# Side-chain swaps in a nanobody against a nuclear transport factor 2 family protein

The target was a nuclear transport factor 2 family protein from Flavobacteriales.

Target sequence: MKKYILFTIIAFVAFSCETKTVEVETGGGEIVMGQYAGEKLFFASDETVEIAKTMVNAYSNKDFDLVNQYSADTVYFKPPQGGEYIPIPIPANDFLAMLTDPYDSIVRNIRSIVPLKRKEGDNAGVYINFDETTYGKDGTVTKSNIIDRMWVRDGKVYRIEQWVAESN

Starting nanobody, numbered sequentially along the chain: DVQLQESGGGLVQAGGSLRLSCAASGSTSIIFIMGWWRQAPGKEREFVARILYGGDTYLADSVKGRFTISIDSAENTLALQMNRLKPEDTAVYYCFAWAGRKYWGQGTQVTVSS

Modelled complex:
Amino acid sequence: MKKYILFTIIAFVAFSCETKTVEVETGGGEIVMGQYAGEKLFFASDETVEIAKTMVNAYSNKDFDLVNQYSADTVYFKPPQGGEYIPIPIPANDFLAMLTDPYDSIVRNIRSIVPLKRKEGDNAGVYINFDETTYGKDGTVTKSNIIDRMWVRDGKVYRIEQWVAESN
Amino acid sequence: DVQLQESGGGLVQAGGSLRLSCAASGSTSIIFIMGWWRQAPGKEREFVARILYGGDTYLADSVKGRFTISIDSAENTLALQMNRLKPEDTAVYYCFAWAGRKYWGQGTQVTVSS
Repeated sequence: MKKYILFTIIAFVAFSCETKTVEVETGGGEIVMGQYAGEKLFFASDETVEIAKTMVNAYSNKDFDLVNQYSADTVYFKPPQGGEYIPIPIPANDFLAMLTDPYDSIVRNIRSIVPLKRKEGDNAGVYINFDETTYGKDGTVTKSNIIDRMWVRDGKVYRIEQWVAESN
Repeated sequence: DVQLQESGGGLVQAGGSLRLSCAASGSTSIIFIMGWWRQAPGKEREFVARILYGGDTYLADSVKGRFTISIDSAENTLALQMNRLKPEDTAVYYCFAWAGRKYWGQGTQVTVSS
């Protein structure tokens, strides 16, 4: 009978242990221009990293349902050529199919992910750097290095800016 | 909103050429995809070609090597150059734009006689 009392106490203590989410208050840089100019940047949560990773891999896997699941009602996309943000209403299946239909496969290899936020902000800008190889249905193979900045709020991506570097 | 107006359809003999044009007006700055679909009598509308903002193109297998898609950004005009036309290319050709939603032109008839 005394052994069960000790076991119960150990189980209760283990059950009450909480894991605190700690944002590292290290130099994530600063905002130089705009209405938040002069503010410091901090590292955002690991959840925002996983969201960006999921989005990048979901696209290359042609898993459009998963892309939709992690997207806000409209995703505003700025293409690497510049110009205005293009509104992409979710679900984006038709749009994504038009982009991916030329390819038998798309292979992405993530290099790094850097999640940044303002101290008092409700969103994060997640920079994700990856290599992409596309295998066209016509046999063409194209390689590039891509940086996306994915803006995340409430567990959803709502804005993406893209930069592409030539891979020769 | 985007408005699309096709031109350049007509009757041509097999082996001949036609150039279709599509003028875009309205909210053209948010157009990311433009293209051409076609519909033959009794068939579903089928993909012909599309071009992305930045110039990336994709053509259906049935028209590769014969058709060329291009855009004149100065005039917001999409073009489809159709060479070595075959009777099976006979269809109504629809201009398409994607700018947050799908936009279609009213179509232009292409008839290729044998």

All structures and outcomes described here are computed predictions, and none was measured.

## Step 1: S29A/L52H/F96A

With S29A/L52H/F96A, the binder was predicted to bind far less readily than its parent, the best design so far, which here was the starting nanobody. Binder L52 in CDR2 had rested on target L99 and binder F96 in CDR3 on target M98, while S29 in CDR1 had no lasting partner. The variant could not be placed reliably on the target. Weakening two hydrophobic contacts at once may have been responsible.

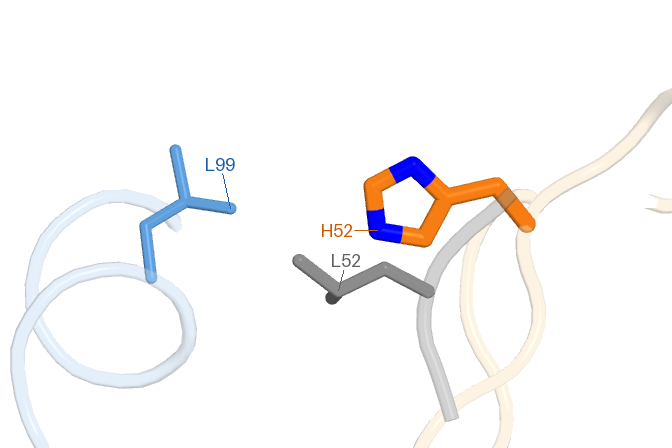
L52H beside target L99, with the old side chain in gray, the new one in orange and target residues in blue. These views use one predicted model apiece and draw its polar contacts as dashes; the text counts only contacts that most of the models share.

## Step 2: Y53L/G54D/K102N

Y53L/G54D/K102N sent predicted binding far below the parent's. In the binder's CDR2, Y53 had lain against target P79 and G54 had grazed target Q81. In CDR3, K102 had formed a salt bridge with target D94, which a neutral asparagine cannot make. No dependable binding geometry emerged, and the loss could not be assigned to any one swap.

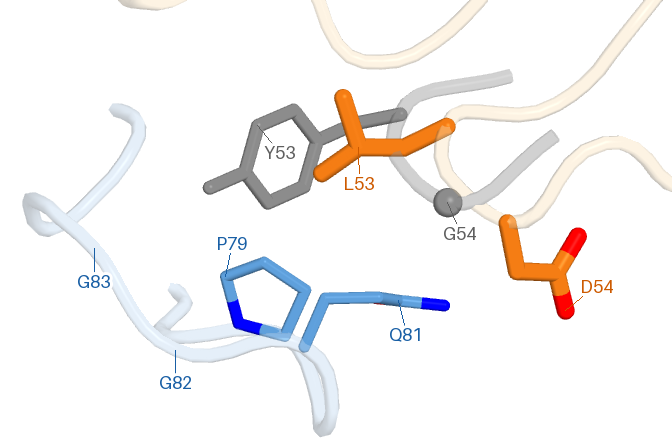
Y53L and G54D with target P79, Q81, G82 and G83.

## Step 3: I30T/Y58H/G100F

Once I30T/Y58H/G100F was introduced, the nanobody became a much weaker binder in the model. Binder I30 in CDR1 had brushed target E84 and I86, Y58 in CDR2 had leaned on target P102, and G100 in CDR3 had skimmed target P87 and P89. The variant's placement was uncertain. A smaller, more polar ring at 58 or new bulk at 100 could each have contributed.

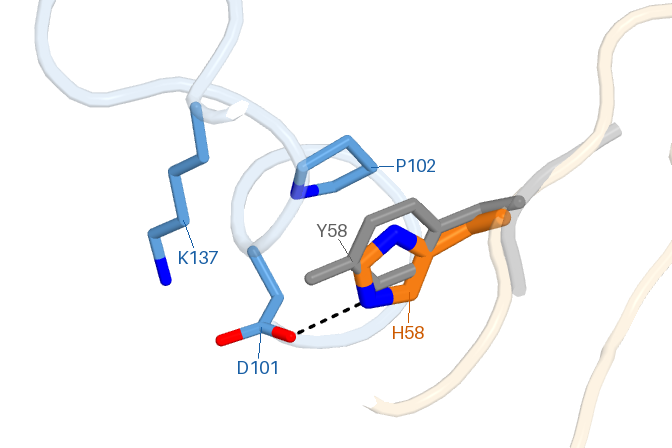
Y58H with target D101, P102 and K137.

## Step 4: Y53F/G54A/T57P

For Y53F/G54A/T57P, the predicted direction of binding was downward. All three swaps lay in the binder's CDR2, where Y53 had met target P79, G54 had just reached target Q81 and T57 had no regular contact. The model found no convincing complex. Replacing a glycine and adding a proline both restrict a backbone, so the loop's shape may have suffered.

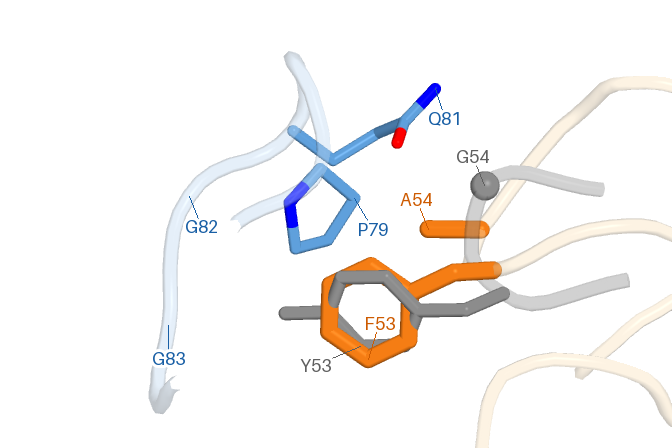
Y53F and G54A near target P79, Q81, G82 and G83.

## Step 5: Y53F/W98F

The Y53F/W98F variant was predicted to bind much more weakly than the parent. Binder Y53 lost only its hydroxyl, but W98 in CDR3 gave up a broad double ring that had spanned target I88 and P89 on a strand and F95 and M98 on a helix. The variant had no trustworthy pose. Phenylalanine was plausibly too small for that span, although the swap was not tested alone.

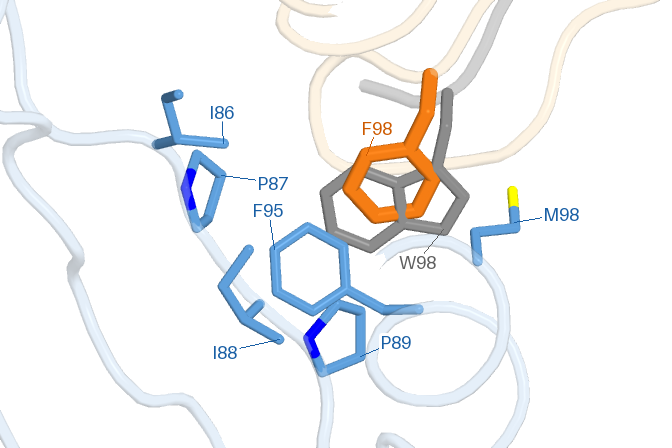
W98F among target I86, P87, I88, P89, F95 and M98.

## Step 6: Y58R

Carrying Y58R, the binder was expected to engage the target less readily. Binder Y58 had lain against target P102, and with arginine there the docking became uncertain. Aromatic rings sit well against proline, so a flexible, charged chain was probably a poor substitute.

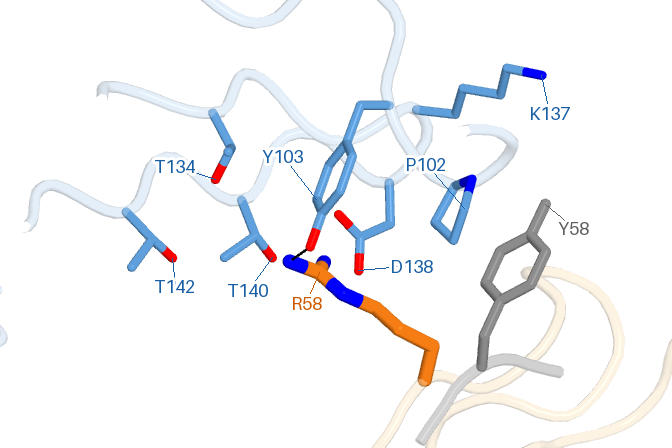
Y58R with nearby target residues including P102, K137 and D138.

## Step 7: F32S

F32S on the binder brought predicted binding sharply down. F32 in CDR1 had nestled among target F77, P79, I86 and F95, and the serine variant could not be positioned with confidence. This lone swap suggested that the hydrophobic cluster needed a large ring to fill it.

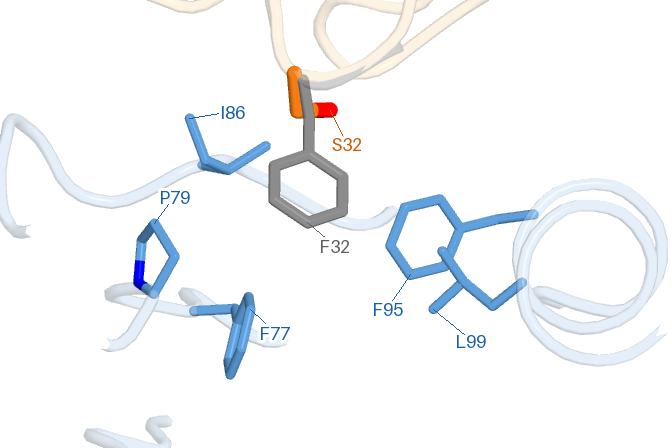
F32S, laid onto the earlier design's pose, with target F77, P79, I86, F95 and L99.

## Step 8: R50I/W98L/G100F

With R50I/W98L/G100F introduced, the design became a far weaker binder by prediction. Binder R50 in CDR2 had lightly touched target M98, L99 and P102. Binder W98 had covered target I88, P89, F95 and M98, with G100 at the edge of target P87 and P89. No reliable arrangement was found, so the cost of shrinking the tryptophan could not be separated from the other swaps.

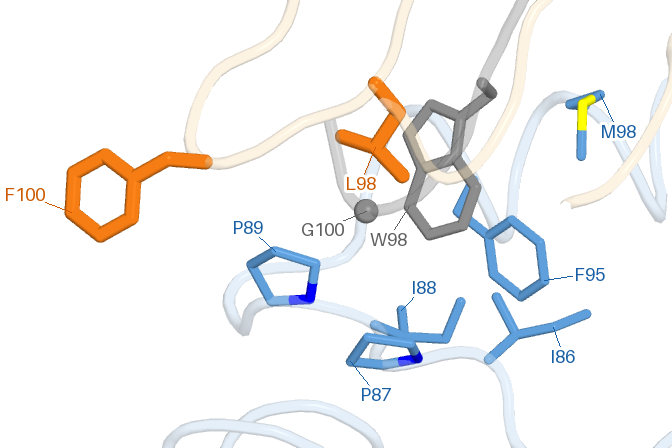
W98L and G100F beside target I86, P87, I88, P89, F95 and M98.

## Step 9: I30L/F96M

I30L/F96M moved predicted binding upward, and the variant became the new parent. Binder L30 settled against target E84, which isoleucine had only brushed, whereas M96 touched target M98 more lightly than phenylalanine had. Elsewhere, binder Y53 gained a hydrogen bond to the backbone of target G82, and binder K102 lost its contact and salt bridge with target D94.

A closer fit along the target loop holding G82 and E84 may have outweighed those losses, though neither swap could be credited alone.

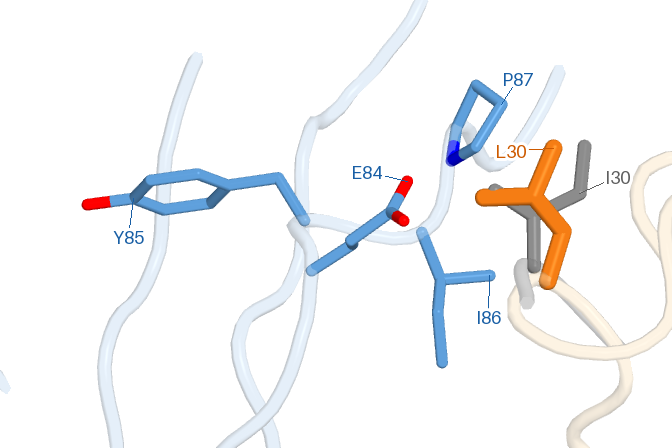
I30L with target E84, Y85, I86 and P87.

## Step 10: G100M

The G100M variant was computed to bind more weakly than its new parent. Methionine pressed against target P87, which the binder's glycine had only skimmed, but binder L30 lost its hold on target E84. The added side chain may have nudged the binder out of its seat, a reminder that a new contact can cost an existing one.

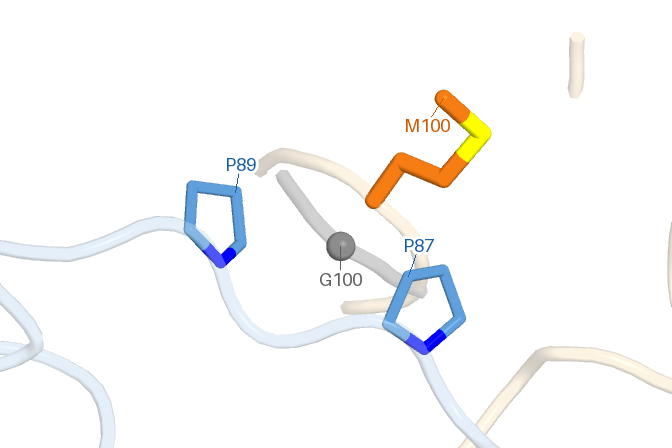
G100M next to target P87 and P89.

## Step 11: R50I

With R50I alone, the binder was predicted to bind far less readily. In this parent, binder R50 donated a hydrogen bond to the backbone of target M98 and lay against target P102. The variant had no credible docked structure. Isoleucine is shorter and its side chain cannot donate a hydrogen bond, which probably explained the loss.

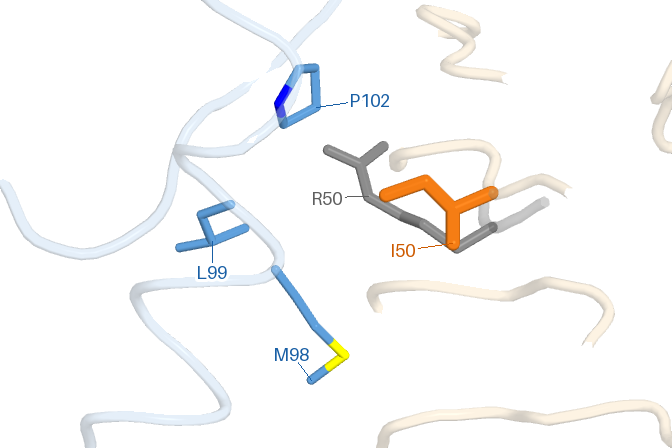
R50I with target M98, L99 and P102.

## Step 12: F32Y/M34R/Y53S

F32Y/M34R/Y53S raised predicted binding above the parent's, and all three swaps were carried forward. Binder Y32 kept the phenylalanine's contacts with target F77, P79, I86, F95 and L99. Position 34 in CDR1 had no persistent target contact before or after. Binder S53 only grazed target Q81, giving up the tyrosine's packing against P79 and Q81 and its hydrogen bond to the G82 backbone.

These contacts did not explain the gain, but they showed that position 32 could accommodate a hydroxyl on its ring.

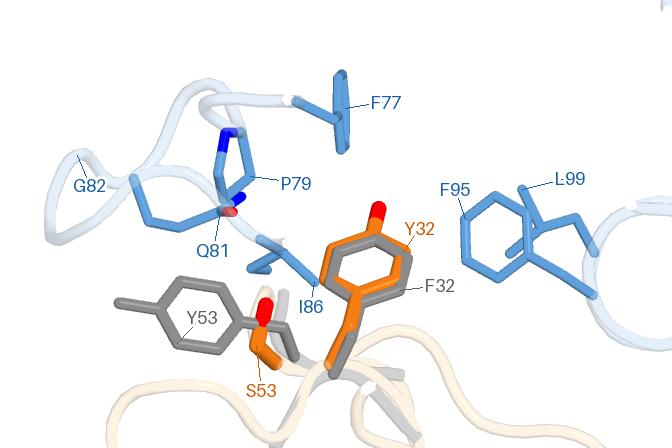
F32Y and Y53S with target F77, P79, Q81, G82, I86, F95 and L99.

## Step 13: I33F

Once I33F was made, the nanobody became a much weaker binder in the prediction. Phenylalanine at this CDR1 position still met target F95 and M98, as isoleucine had. However, binder W98 and K102 both lost contact with target M98, while binder W37 gained it. The larger ring seemed to disturb how its neighbors fitted around the target helix.

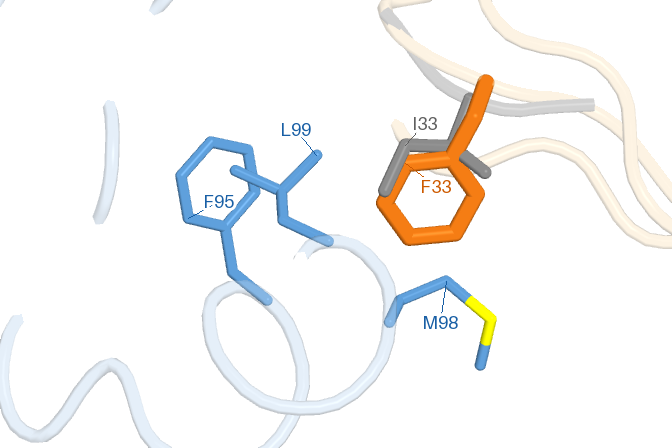
I33F against target F95, M98 and L99.

## Step 14: L30M/G100S

For L30M/G100S, computed binding went down. Binder residue 30 left target E84 for P87, and S100 also came to rest against P87. As in step 10, a side chain at binder position 100 coincided with loss of the E84 contact, although here either swap could have caused it.

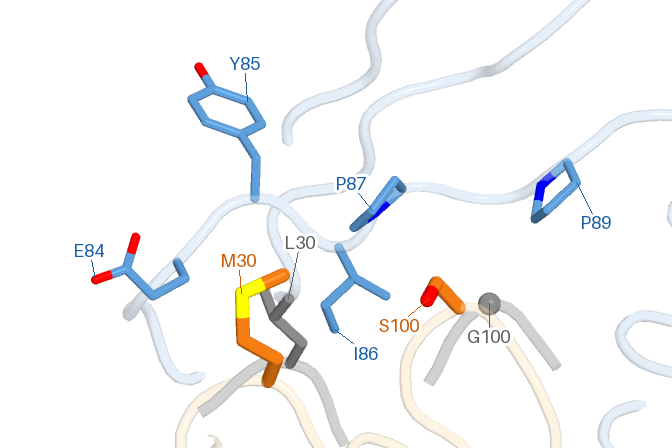
L30M and G100S with target E84, Y85, I86, P87 and P89.

## Step 15: S53R

The S53R variant was predicted to bind more strongly than the parent and took its place. Where serine had only grazed target Q81, binder R53 lay along P79 and Q81 and hydrogen-bonded to the backbone of G82. Arginine thus recovered the contacts that tyrosine had made before step 12. Its long stem and hydrogen-bonding tip appeared to suit this target loop, with no aromatic ring required.

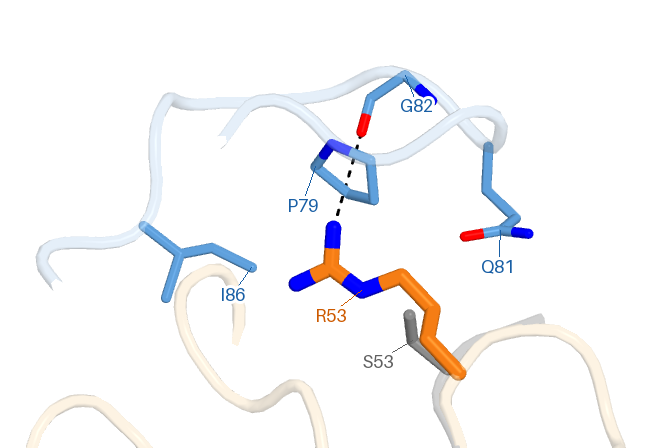
S53R with target P79, Q81, G82 and I86.

## Step 16: I33L

Bearing I33L, the binder was expected to bind less readily than the parent. Binder L33 kept the contact with target M98 but lost the one with F95. Leucine matches isoleucine in size and branches farther from the backbone, so together with step 13 this suggested a site sensitive to shape as well as bulk.

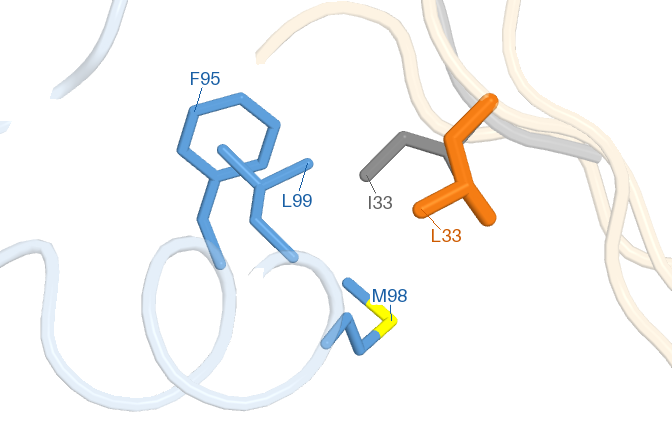
I33L beside target F95, M98 and L99.

## Step 17: W98F/G100R

W98F/G100R left predicted binding far below the parent's. Binder F98 kept only target F95 from the tryptophan's contacts, losing I88, P89 and M98. Binder R100 reached target P87, while binder K102 slipped off target M98. The added contact evidently did not make up for the reduced coverage.

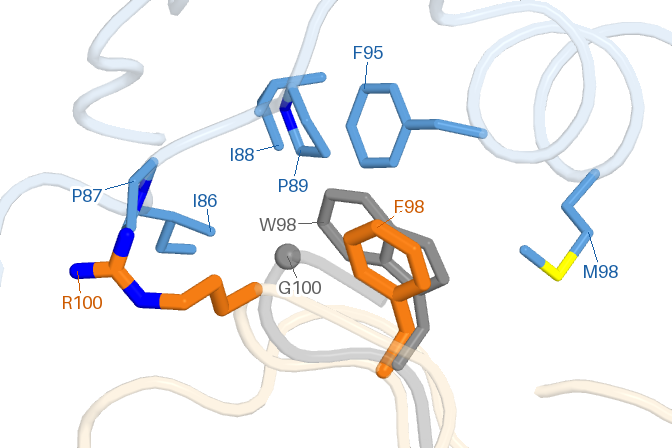
W98F and G100R with target I86, P87, I88, P89, F95 and M98.

## Step 18: W98F/G100L

After W98F/G100L was introduced, the design was modelled as a far weaker binder. Binder F98 met target D94, F95 and M98 but no longer reached I88 or P89. Binder L100 rested on target P87, and binder M96 gained contact with target M98. In both this step and step 17, phenylalanine lost the strand side of the tryptophan's site, a likely contributor to the decline.

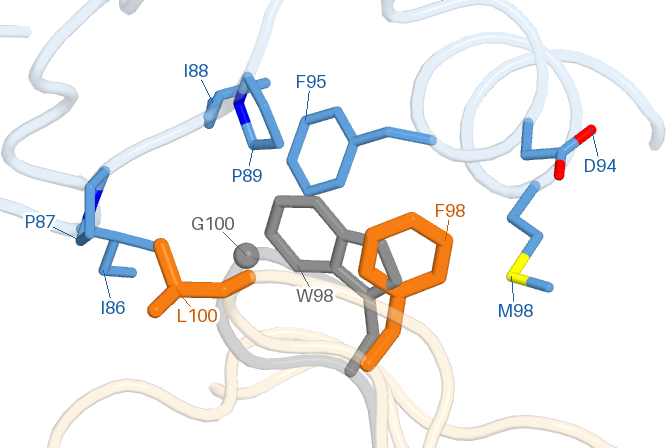
W98F and G100L with target I86, P87, I88, P89, D94, F95 and M98.

## The resulting design

The best design came from step 15 and differed from the start by I30L/F32Y/M34R/Y53R/F96M. It was predicted to bind far better than the starting nanobody, with a confidently modelled interface.

Final sequence: DVQLQESGGGLVQAGGSLRLSCAASGSTSLIYIRGWWRQAPGKEREFVARILRGGDTYLADSVKGRFTISIDSAENTLALQMNRLKPEDTAVYYCMAWAGRKYWGQGTQVTVSS

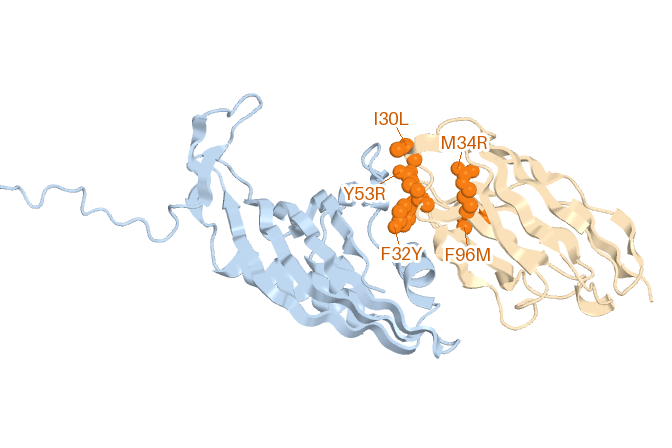
The whole final complex, with the target in pale blue, the binder in pale orange and the side chains that differ from the start as orange spheres.

## What this target wants from a binder

The predictions favored a hydrophobic core built around target F95 and M98. Binder position 32 needed an aromatic ring, tyrosine or phenylalanine, to fill the cluster of target F77, P79, I86, F95 and L99. Position 33 did best as isoleucine. Tryptophan at 98 linked the target helix to I88 and P89, and every variant lacking it fared far worse, though each carried other swaps too.

Around this core, the model favored long hydrogen-bond donors that reached the target backbone: binder R50 to M98 and binder R53 to G82. It also preferred a ring, Y58, against target P102, and the best design had binder L30 against target E84 and binder L52 against target L99. Binder S29 hydrogen-bonded to target E84 and framework K64 formed a salt bridge with target D138, but neither was tested alone. The original salt bridge to target D94 appeared dispensable.

The predictions argued against shrinking binder residues 32 or 98, enlarging or reshaping 33, removing the arginine at 50, or trading Y58 for arginine. They also favored keeping glycine at binder position 100, since every variant with a side chain there fell behind its parent, even when it gained contact with target P87.